Tuning a helical minibinder against a Prevotella YD repeat protein

The target was a YD repeat-containing protein from an unclassified Prevotella, and the sequence used here may be just one domain of it.

Target sequence: MRKVVFSILLLMSLSANAQQRQISYVETSSSGSWYHVYDTNGKKITTLAQQSVGELIGWSAEIIVTKSGSWYKILDPQGKTLKTMSEQTLGTVISVSGNTFTSRSGNWISIYDKTGRKISSRPAN

The starting design was a minibinder of 75 residues, built around two helices.

Starting sequence: HHIIIIIVIILHILHLIQQIRRMRKLLRRVKRHMRRNPKNPRRQRRQLRRVERDNRSQLRRSIRIHLAAIIYLLS

Backbone model:
């Protein structure tokens, strides 16, 4: 009976998506109005409205970056806003990787974490 | 009881089959999305390969877990 209970608990754990939710792909609907976020198990995590979050700039396994007007939003895989940052501060977001994103402002390339903290910066040359 | 063990084994197999179906469905969606938005073909190929790699890695993990559980039930 212990083996059966363990096996059922394991099935429940796998069914409940107890593992870390990482982004596999973000699909833009054909109308452009919706972003469908899928995890690495092929399950949909959430759907985000373009009207609500803005234009999709990029994503990684850990974060989504959008832009609405002069404002960037850093979102978690569920679509929760982790940080809102101005384009004046960041310049242009050029890539998203892991828990970080990279921006270019003038002659500087800066790397930020998902909470908006600058990790490093270097001259673009 | 043998019937309960058999039922639990079947549940493991069904869970794995459902995971495979979801991964195939996602892959079809990704390919369709890329055909609909044909710009940046190099970036699209990287994204597709990443999805395929992620699916393969997750599936191997799931097969290992389910197989170990089935072997444990039968031991």
């Amino acid at each position: 009976m212990r083996k059966v209970v363990f096996s059922i608990l394991l099935l429940m754990s796998l069914s409940a998506n107890a593992q870390q939710r990482q982004i596999s792909y973000v699909e833009t609907s054909s109308s452009g109005s919706w972003y469908h976020v899928y995890d690495t198990n092929g399950k949909k995590i959430t759907t985000l409205a373009q009207q609500s979050v803005g234009e999709l700039i990029g994503w990684s396994a850990e974060i989504i970056v959008t832009k609405s007007g002069s404002w960037y939003k850093i979102l978690d895989p569920q679509g929760k806003t982790l940080k809102t940052m101005s384009e004046q501060t960041l310049g242009t977001v050029i890539s998203v990787s892991g828990n970080t994103f990279t921006s270019r402002s003038g002659n500087w390339i800066s790397i930020y974490d998902k909470t908006g903290r600058k990790i490093s910066s270097r001259p673009a040359n | 009881h043998h019937i309960i063990i058999i039922i639990v084994i079947i549940l493991h197999i069904l869970h794995l089959i459902q995971q495979i179906r979801r991964m195939r469905k996602l892959l079809r969606r990704v390919k369709r999305h890329m055909r609909r938005n044909p710009k940046n073909p190099r970036r699209q190929r990287r994204q597709l390969r990443r999805v395929e790699r992620d699916n393969r890695s997750q599936l191997r993990r799931s097969i290992r877990i389910h197989l170990a559980a089935i072997i444990y039930l039968l031991s």

The site had two parts. One was the target's N-terminal helix, a mostly hydrophobic stretch that included V4, F6, I8, L10, L11 and L14. The other was a patch of strands carrying Y25, E27, Y38 and W59, bordered by a loop running from T40 to K43. The two ends of the binder lay against the target's helix, while the middle of its chain covered the strands and loop.

Every structure and outcome here came from computer prediction, with nothing measured in an assay. In each round, a script made a replacement in the baseline, meaning the best design so far, and the variant was compared with it.

Round 1 tried H15Q in the binder's first helix, where the histidine lay against the target's L11 and L14. After H15Q, the binder was predicted to bind about as before. The glutamine gave up those contacts and made a hydrogen bond to the target's S15, perhaps an even trade. The starting design remained the baseline.

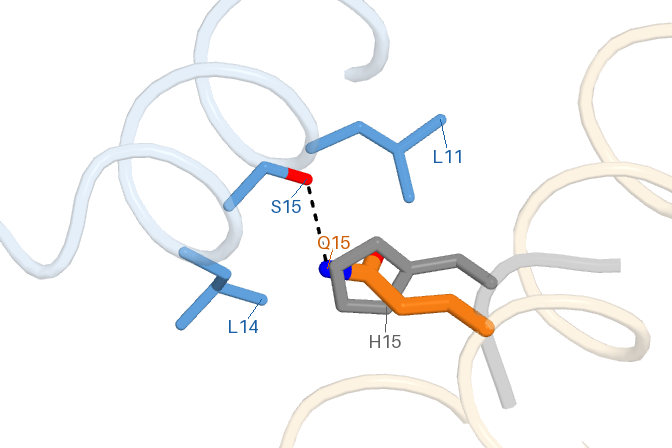
H15Q near the target's L11, L14 and S15, with the old side chain in gray, the new one in orange and target residues in blue. Dashes in these pictures mark polar contacts in a single prediction; only those that persist from model to model count as bonds in the text.

Round 2 made H66Y in the second helix, at a histidine that rested on the target's L14. With H66Y introduced, predicted affinity fell sharply. The variant could not be placed reliably on the target, so there were no new contacts to read. The longer tyrosine may not have fitted against the target's helix, and it was dropped.

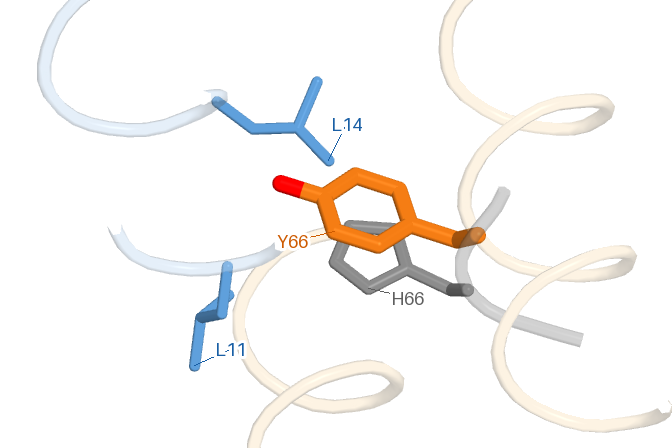
H66Y beside the target's L11 and L14.

Round 3 brought L26R to the first helix, where the leucine sat against the target's Y38 and G42. L26R made for a far poorer predicted binder than the baseline, with no dependable binding arrangement. An aromatic ring and a glycine offer a surface suited to nonpolar packing, and covering it with a charged group was probably costly. The leucine stayed.

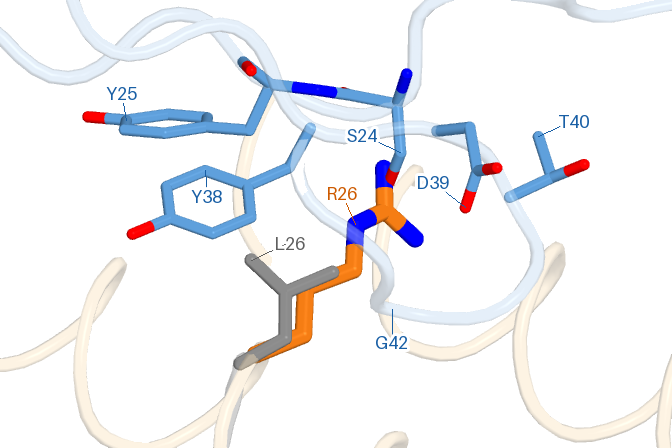
L26R, with the variant laid onto the earlier design's pose, near the target's Y25, Y38 and G42.

Round 4 reversed a charge with R36E. The arginine, late in the first helix, hydrogen-bonded to the backbone of the target's T28 and touched S30. Once R36E was made, the modelled interaction was weakened. The glutamate found no lasting partner, and the binder's Q47 lost contact with the target's Y25. Glutamate cannot donate hydrogen bonds as arginine does, and it may also have been repelled by the target's nearby E27. It was not kept.

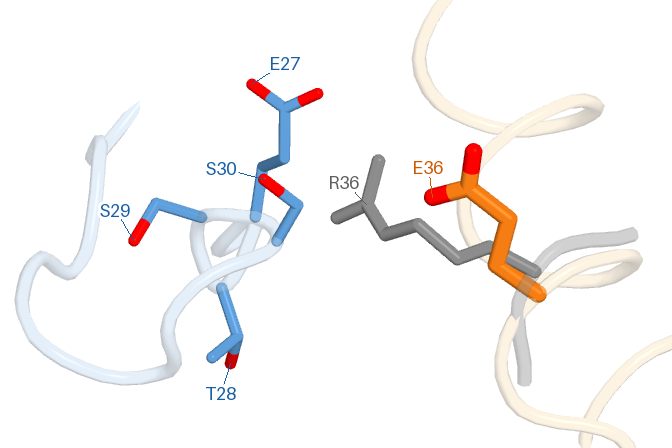
R36E near the target's E27, T28 and S30.

Round 5 tested M34Q, at a first-helix methionine that only grazed the target's Y25. Predicted binding strength for the M34Q variant was higher than for the baseline. The glutamine also did no more than brush Y25, so the contacts did not explain the gain. M34Q entered the baseline.

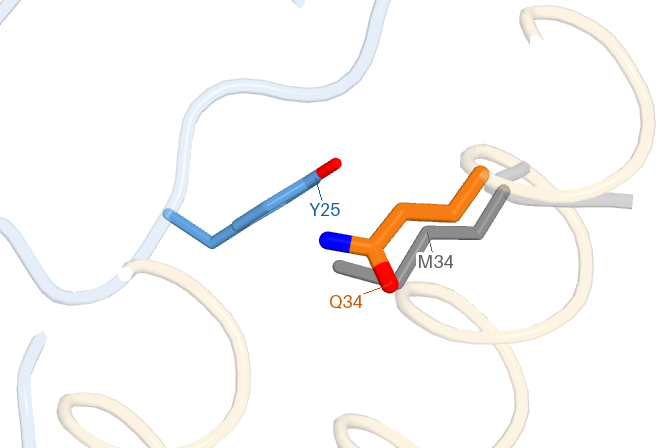
M34Q and the target's Y25.

Round 6 made R29Q in the first helix. In the baseline, this arginine formed a salt bridge with the target's E27 and lay against Y38. After R29Q, the binder was expected to bind much more loosely. The glutamine hydrogen-bonded instead to the target's Y25 and the backbone of G42, and its neighbours rearranged: the binder's L26 moved from Y38 to Y25, and R22 lost its hold on N41 and K43. The new hydrogen bonds apparently could not make up for a long, positive side chain that served both an acid and a ring. The arginine was retained.

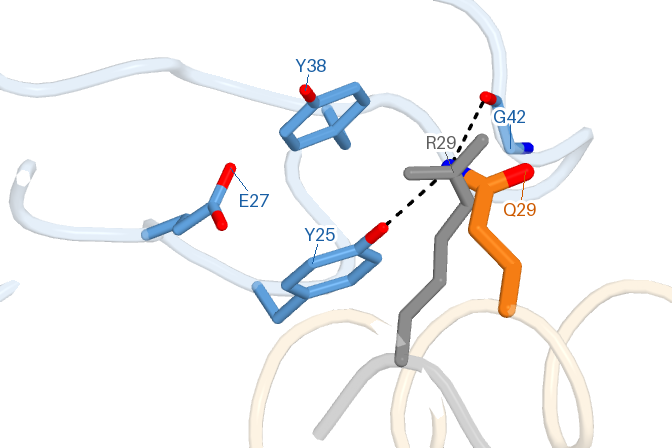
R29Q among the target's Y25, E27, Y38 and G42.

Round 7 tried R50L, at a second-helix arginine with no consistent target contact. With R50L introduced, computed affinity dropped steeply, and the model no longer settled on a convincing complex. The contacts offered no explanation, although the arginine may have mattered to the binder's own structure or surface charge. The baseline was unchanged.

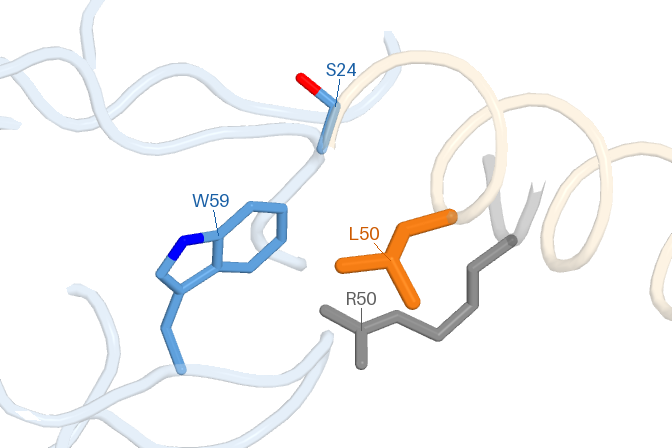
R50L near the target's S24 and W59.

Round 8 turned to H33K. This first-helix histidine hydrogen-bonded to the target's Y25 and the backbone of T28, and nestled against Y25, E27 and T28. H33K gave a much poorer predicted binder than the baseline. The lysine reached to the target's Y38 instead, and the binder shifted, with its L26 leaving Y38 and its R22 leaving N41 and K43. A compact ring able to both donate and accept hydrogen bonds probably fixed the helix in a way that a flexible lysine could not. The histidine stayed.

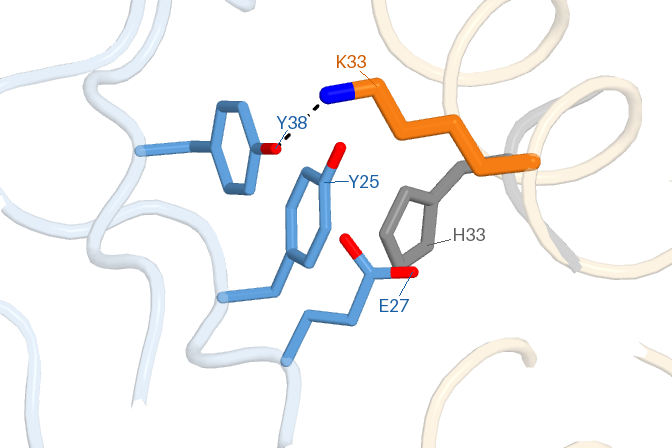
H33K, with the old binder laid onto the new pose, near the target's Y25, E27 and Y38.

Round 9 added one methyl group through V51I, where the second helix pressed on the target's Y25. Once V51I was made, the predicted interaction was undermined. The isoleucine still touched Y25, and the binder's R50 gained contacts with the target's S24 and W59, but Q47 came away from the target's W59 and D54 from its T40. The added bulk seemed to have nudged the helix out of place, and the valine was kept.

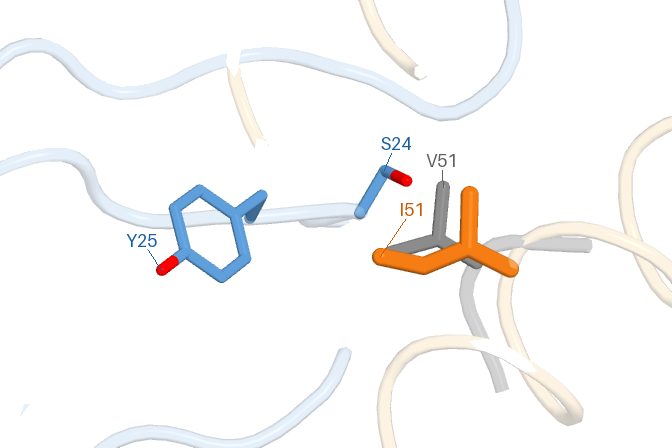
V51I beside the target's S24 and Y25.

Round 10 tested L26F, returning to the leucine that lay on the target's Y38 and G42. Binding for the L26F variant was computed to be stronger than for the baseline. The phenylalanine kept both contacts and extended to the target's S24. Its broad, nonpolar ring probably covered this surface more fully, enough to outweigh the loss of the binder's R36 contacts with T28 and S30 and some of H33's packing on T28. L26F joined M34Q in the baseline.

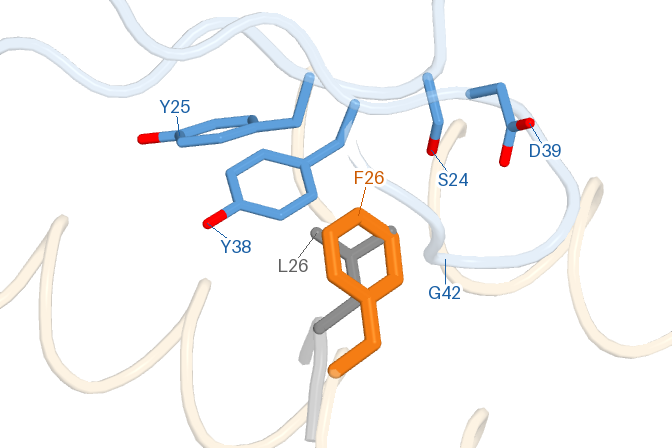
L26F against the target's S24, Y25, Y38 and G42.

Round 11 made I3R near the binder's N-terminus, where the isoleucine had no regular partner on the target. After I3R, the binder was predicted to bind much as it had. The arginine found no partner either, which likely explained why so large a chemical change mattered so little. It was not carried forward.

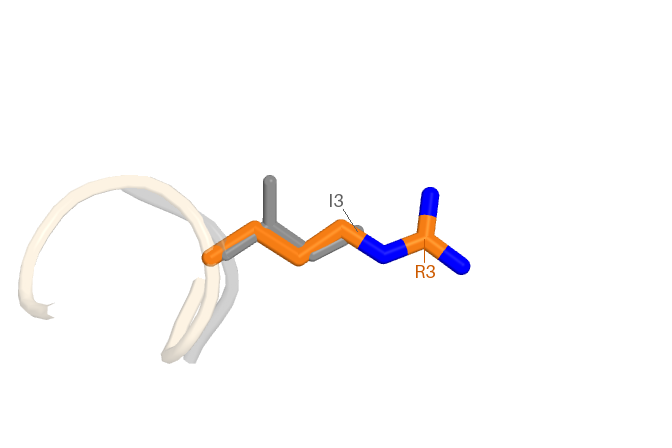
I3R, with no target residue close enough to be drawn.

Round 12 tried V30I, at a first-helix valine that sat on the target's Y25. With V30I introduced, modelled affinity fell a long way. The isoleucine stayed on Y25 and the binder's R36 gained a salt bridge with the target's E27, but D54 lost the target's T40, as it had with V51I. These modest changes did not fully explain the size of the drop, though both rounds suggested little spare room around Y25. The valine remained.

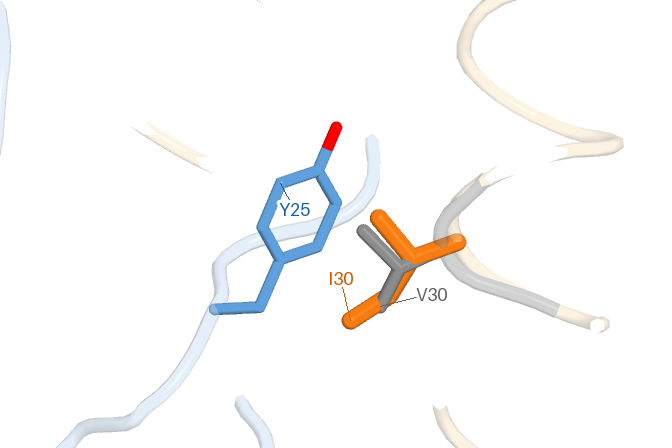
V30I against the target's Y25.

Round 13 made L11I in the binder's first helix, where the leucine met the target's own L11. L11I left the binder on par with the baseline in predicted affinity. The isoleucine kept that contact, while the binder's F26 picked up the target's Y25 and its H15 lost the target's L14. Either hydrophobic shape seemed to serve, and the baseline stood.

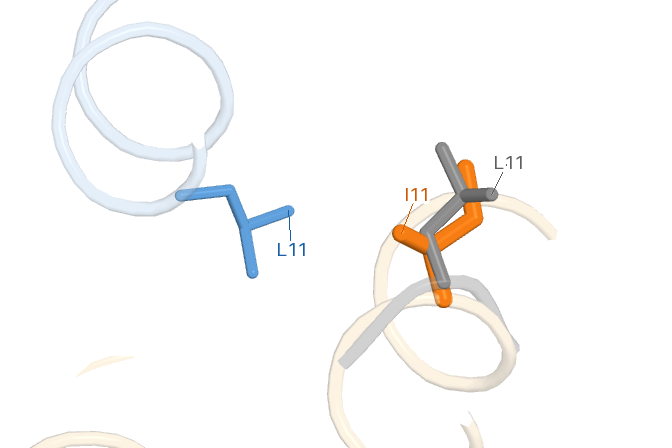
The binder's L11I next to the target's L11.

Round 14 tested Q58T in the second helix, where the glutamine in this baseline leaned on the target's T40. Once Q58T was made, the computed interaction was strengthened. The threonine hydrogen-bonded to the backbone of T40 and fitted against N41. A short side chain has little freedom to lose on binding, and its hydroxyl was apparently well placed for this loop. The baseline became M34Q+L26F+Q58T.

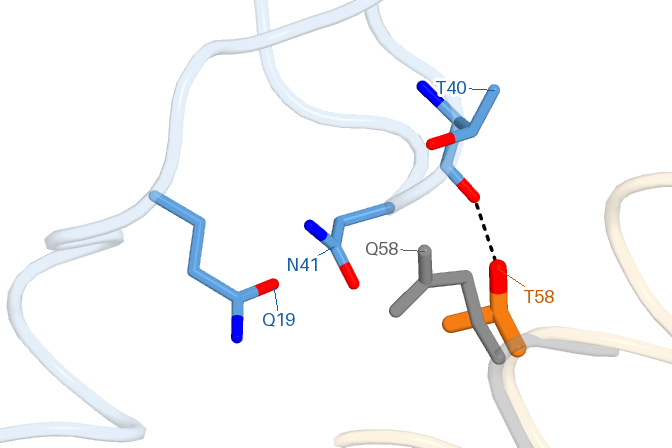
Q58T near the target's Q19, T40 and N41.

Round 15 introduced I5D early in the first helix, at an isoleucine that only skimmed the target's V4. Predicted binding strength for the I5D variant was level with the baseline. The aspartate was just as marginal to the interface, so its charge could probably stay exposed to water. It was not adopted.

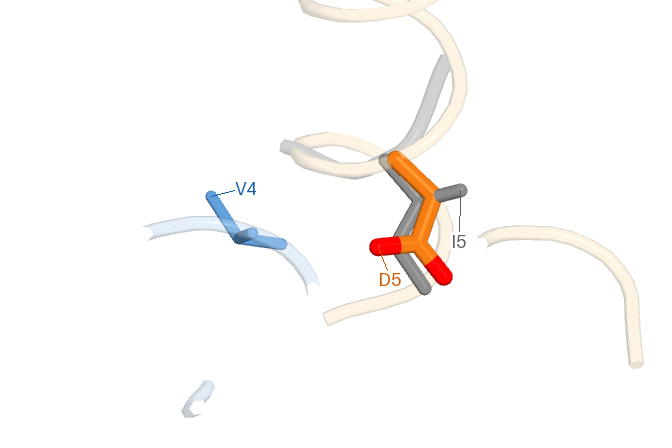
I5D and the target's V4.

Round 16 made F26S, at the ring that by then spanned the target's S24, Y25, Y38 and G42. After F26S, the binder was expected to bind far more loosely, and no trustworthy complex emerged. A small, polar serine presumably left most of that surface uncovered. The phenylalanine stayed.

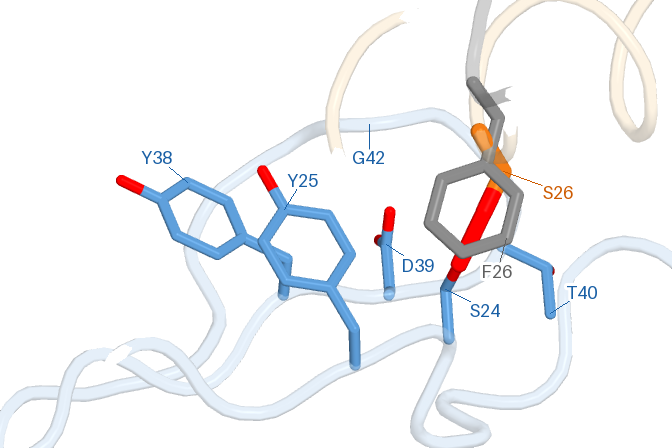
F26S facing the target's S24, Y25, Y38 and G42.

Round 17 tried F26E at the same ring, with the same four target neighbours. With F26E introduced, predicted affinity plunged, again without a reliable placement. Since arginine and serine had also fared badly here, neither length nor a charge of either sign seemed to substitute for a large nonpolar surface. The baseline did not change.

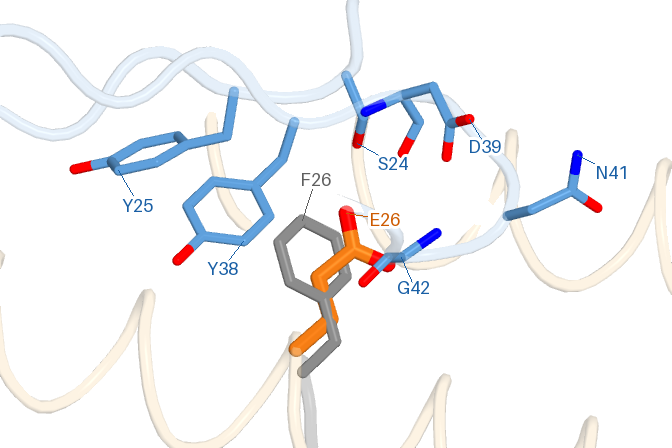
F26E, with the variant laid onto the earlier design's pose, near the target's S24, Y25, Y38 and G42.

Round 18 made H15L, where the histidine now touched the target's L11 and hydrogen-bonded to S15. H15L gave a binder predicted to be about equal to the baseline. The leucine had only glancing contact with the target's L11, while the binder's L11 regained that residue and its V8 lost the target's I8. With histidine, glutamine and leucine all performing alike, the position appeared to contribute little that was specific. The histidine was kept.

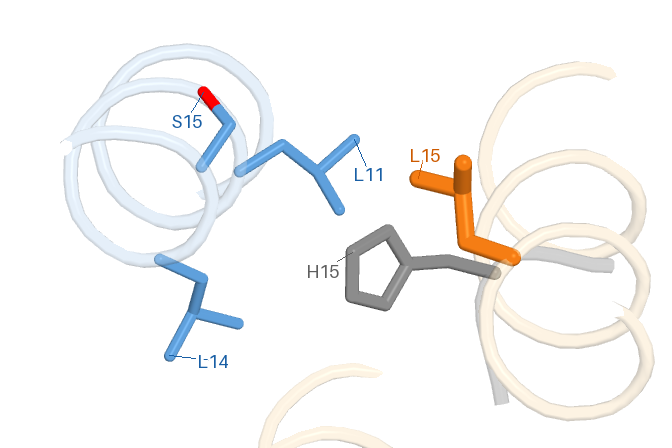
H15L near the target's L11, L14 and S15.

The best design overall was M34Q+L26F+Q58T, which had a confidently modelled interface and was predicted to bind far better than the starting design.

Final sequence: HHIIIIIVIILHILHLIQQIRRMRKFLRRVKRHQRRNPKNPRRQRRQLRRVERDNRSTLRRSIRIHLAAIIYLLS

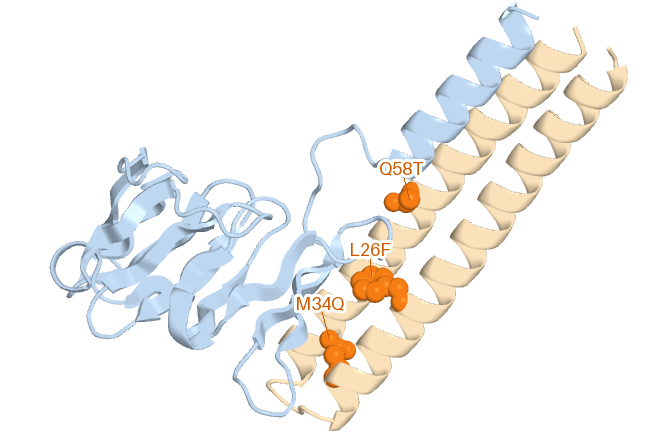
The whole final complex, with the target in pale blue, the binder in pale orange and the side chains that differ from the start as orange spheres.

The predictions favored a close fit to the target's two tyrosines, Y25 and Y38, and the adjoining loop. Binder position 26 needed a large nonpolar side chain, with phenylalanine ahead of leucine, and serine or a charge was the thing to avoid. Valine beat the bulkier isoleucine at both 30 and 51, against Y25. Around that core, the predictions preferred arginine at 29 for the target's E27 and Y38, histidine at 33 for Y25 and the T28 backbone, and a short threonine at 58 for T40 and N41. They also favored glutamine over methionine at 34 and arginine over leucine at 50, for reasons the contacts did not reveal, and disfavored glutamate at 36.

Along the target's N-terminal helix, the binder supplied mostly hydrophobic contacts through I4, V8, I65, Y72 and L73, none of which was varied. Positions 3, 5, 11 and 15 tolerated the replacements tried without any predicted gain, whereas position 66, against the target's L14, favored keeping histidine and avoiding the larger tyrosine.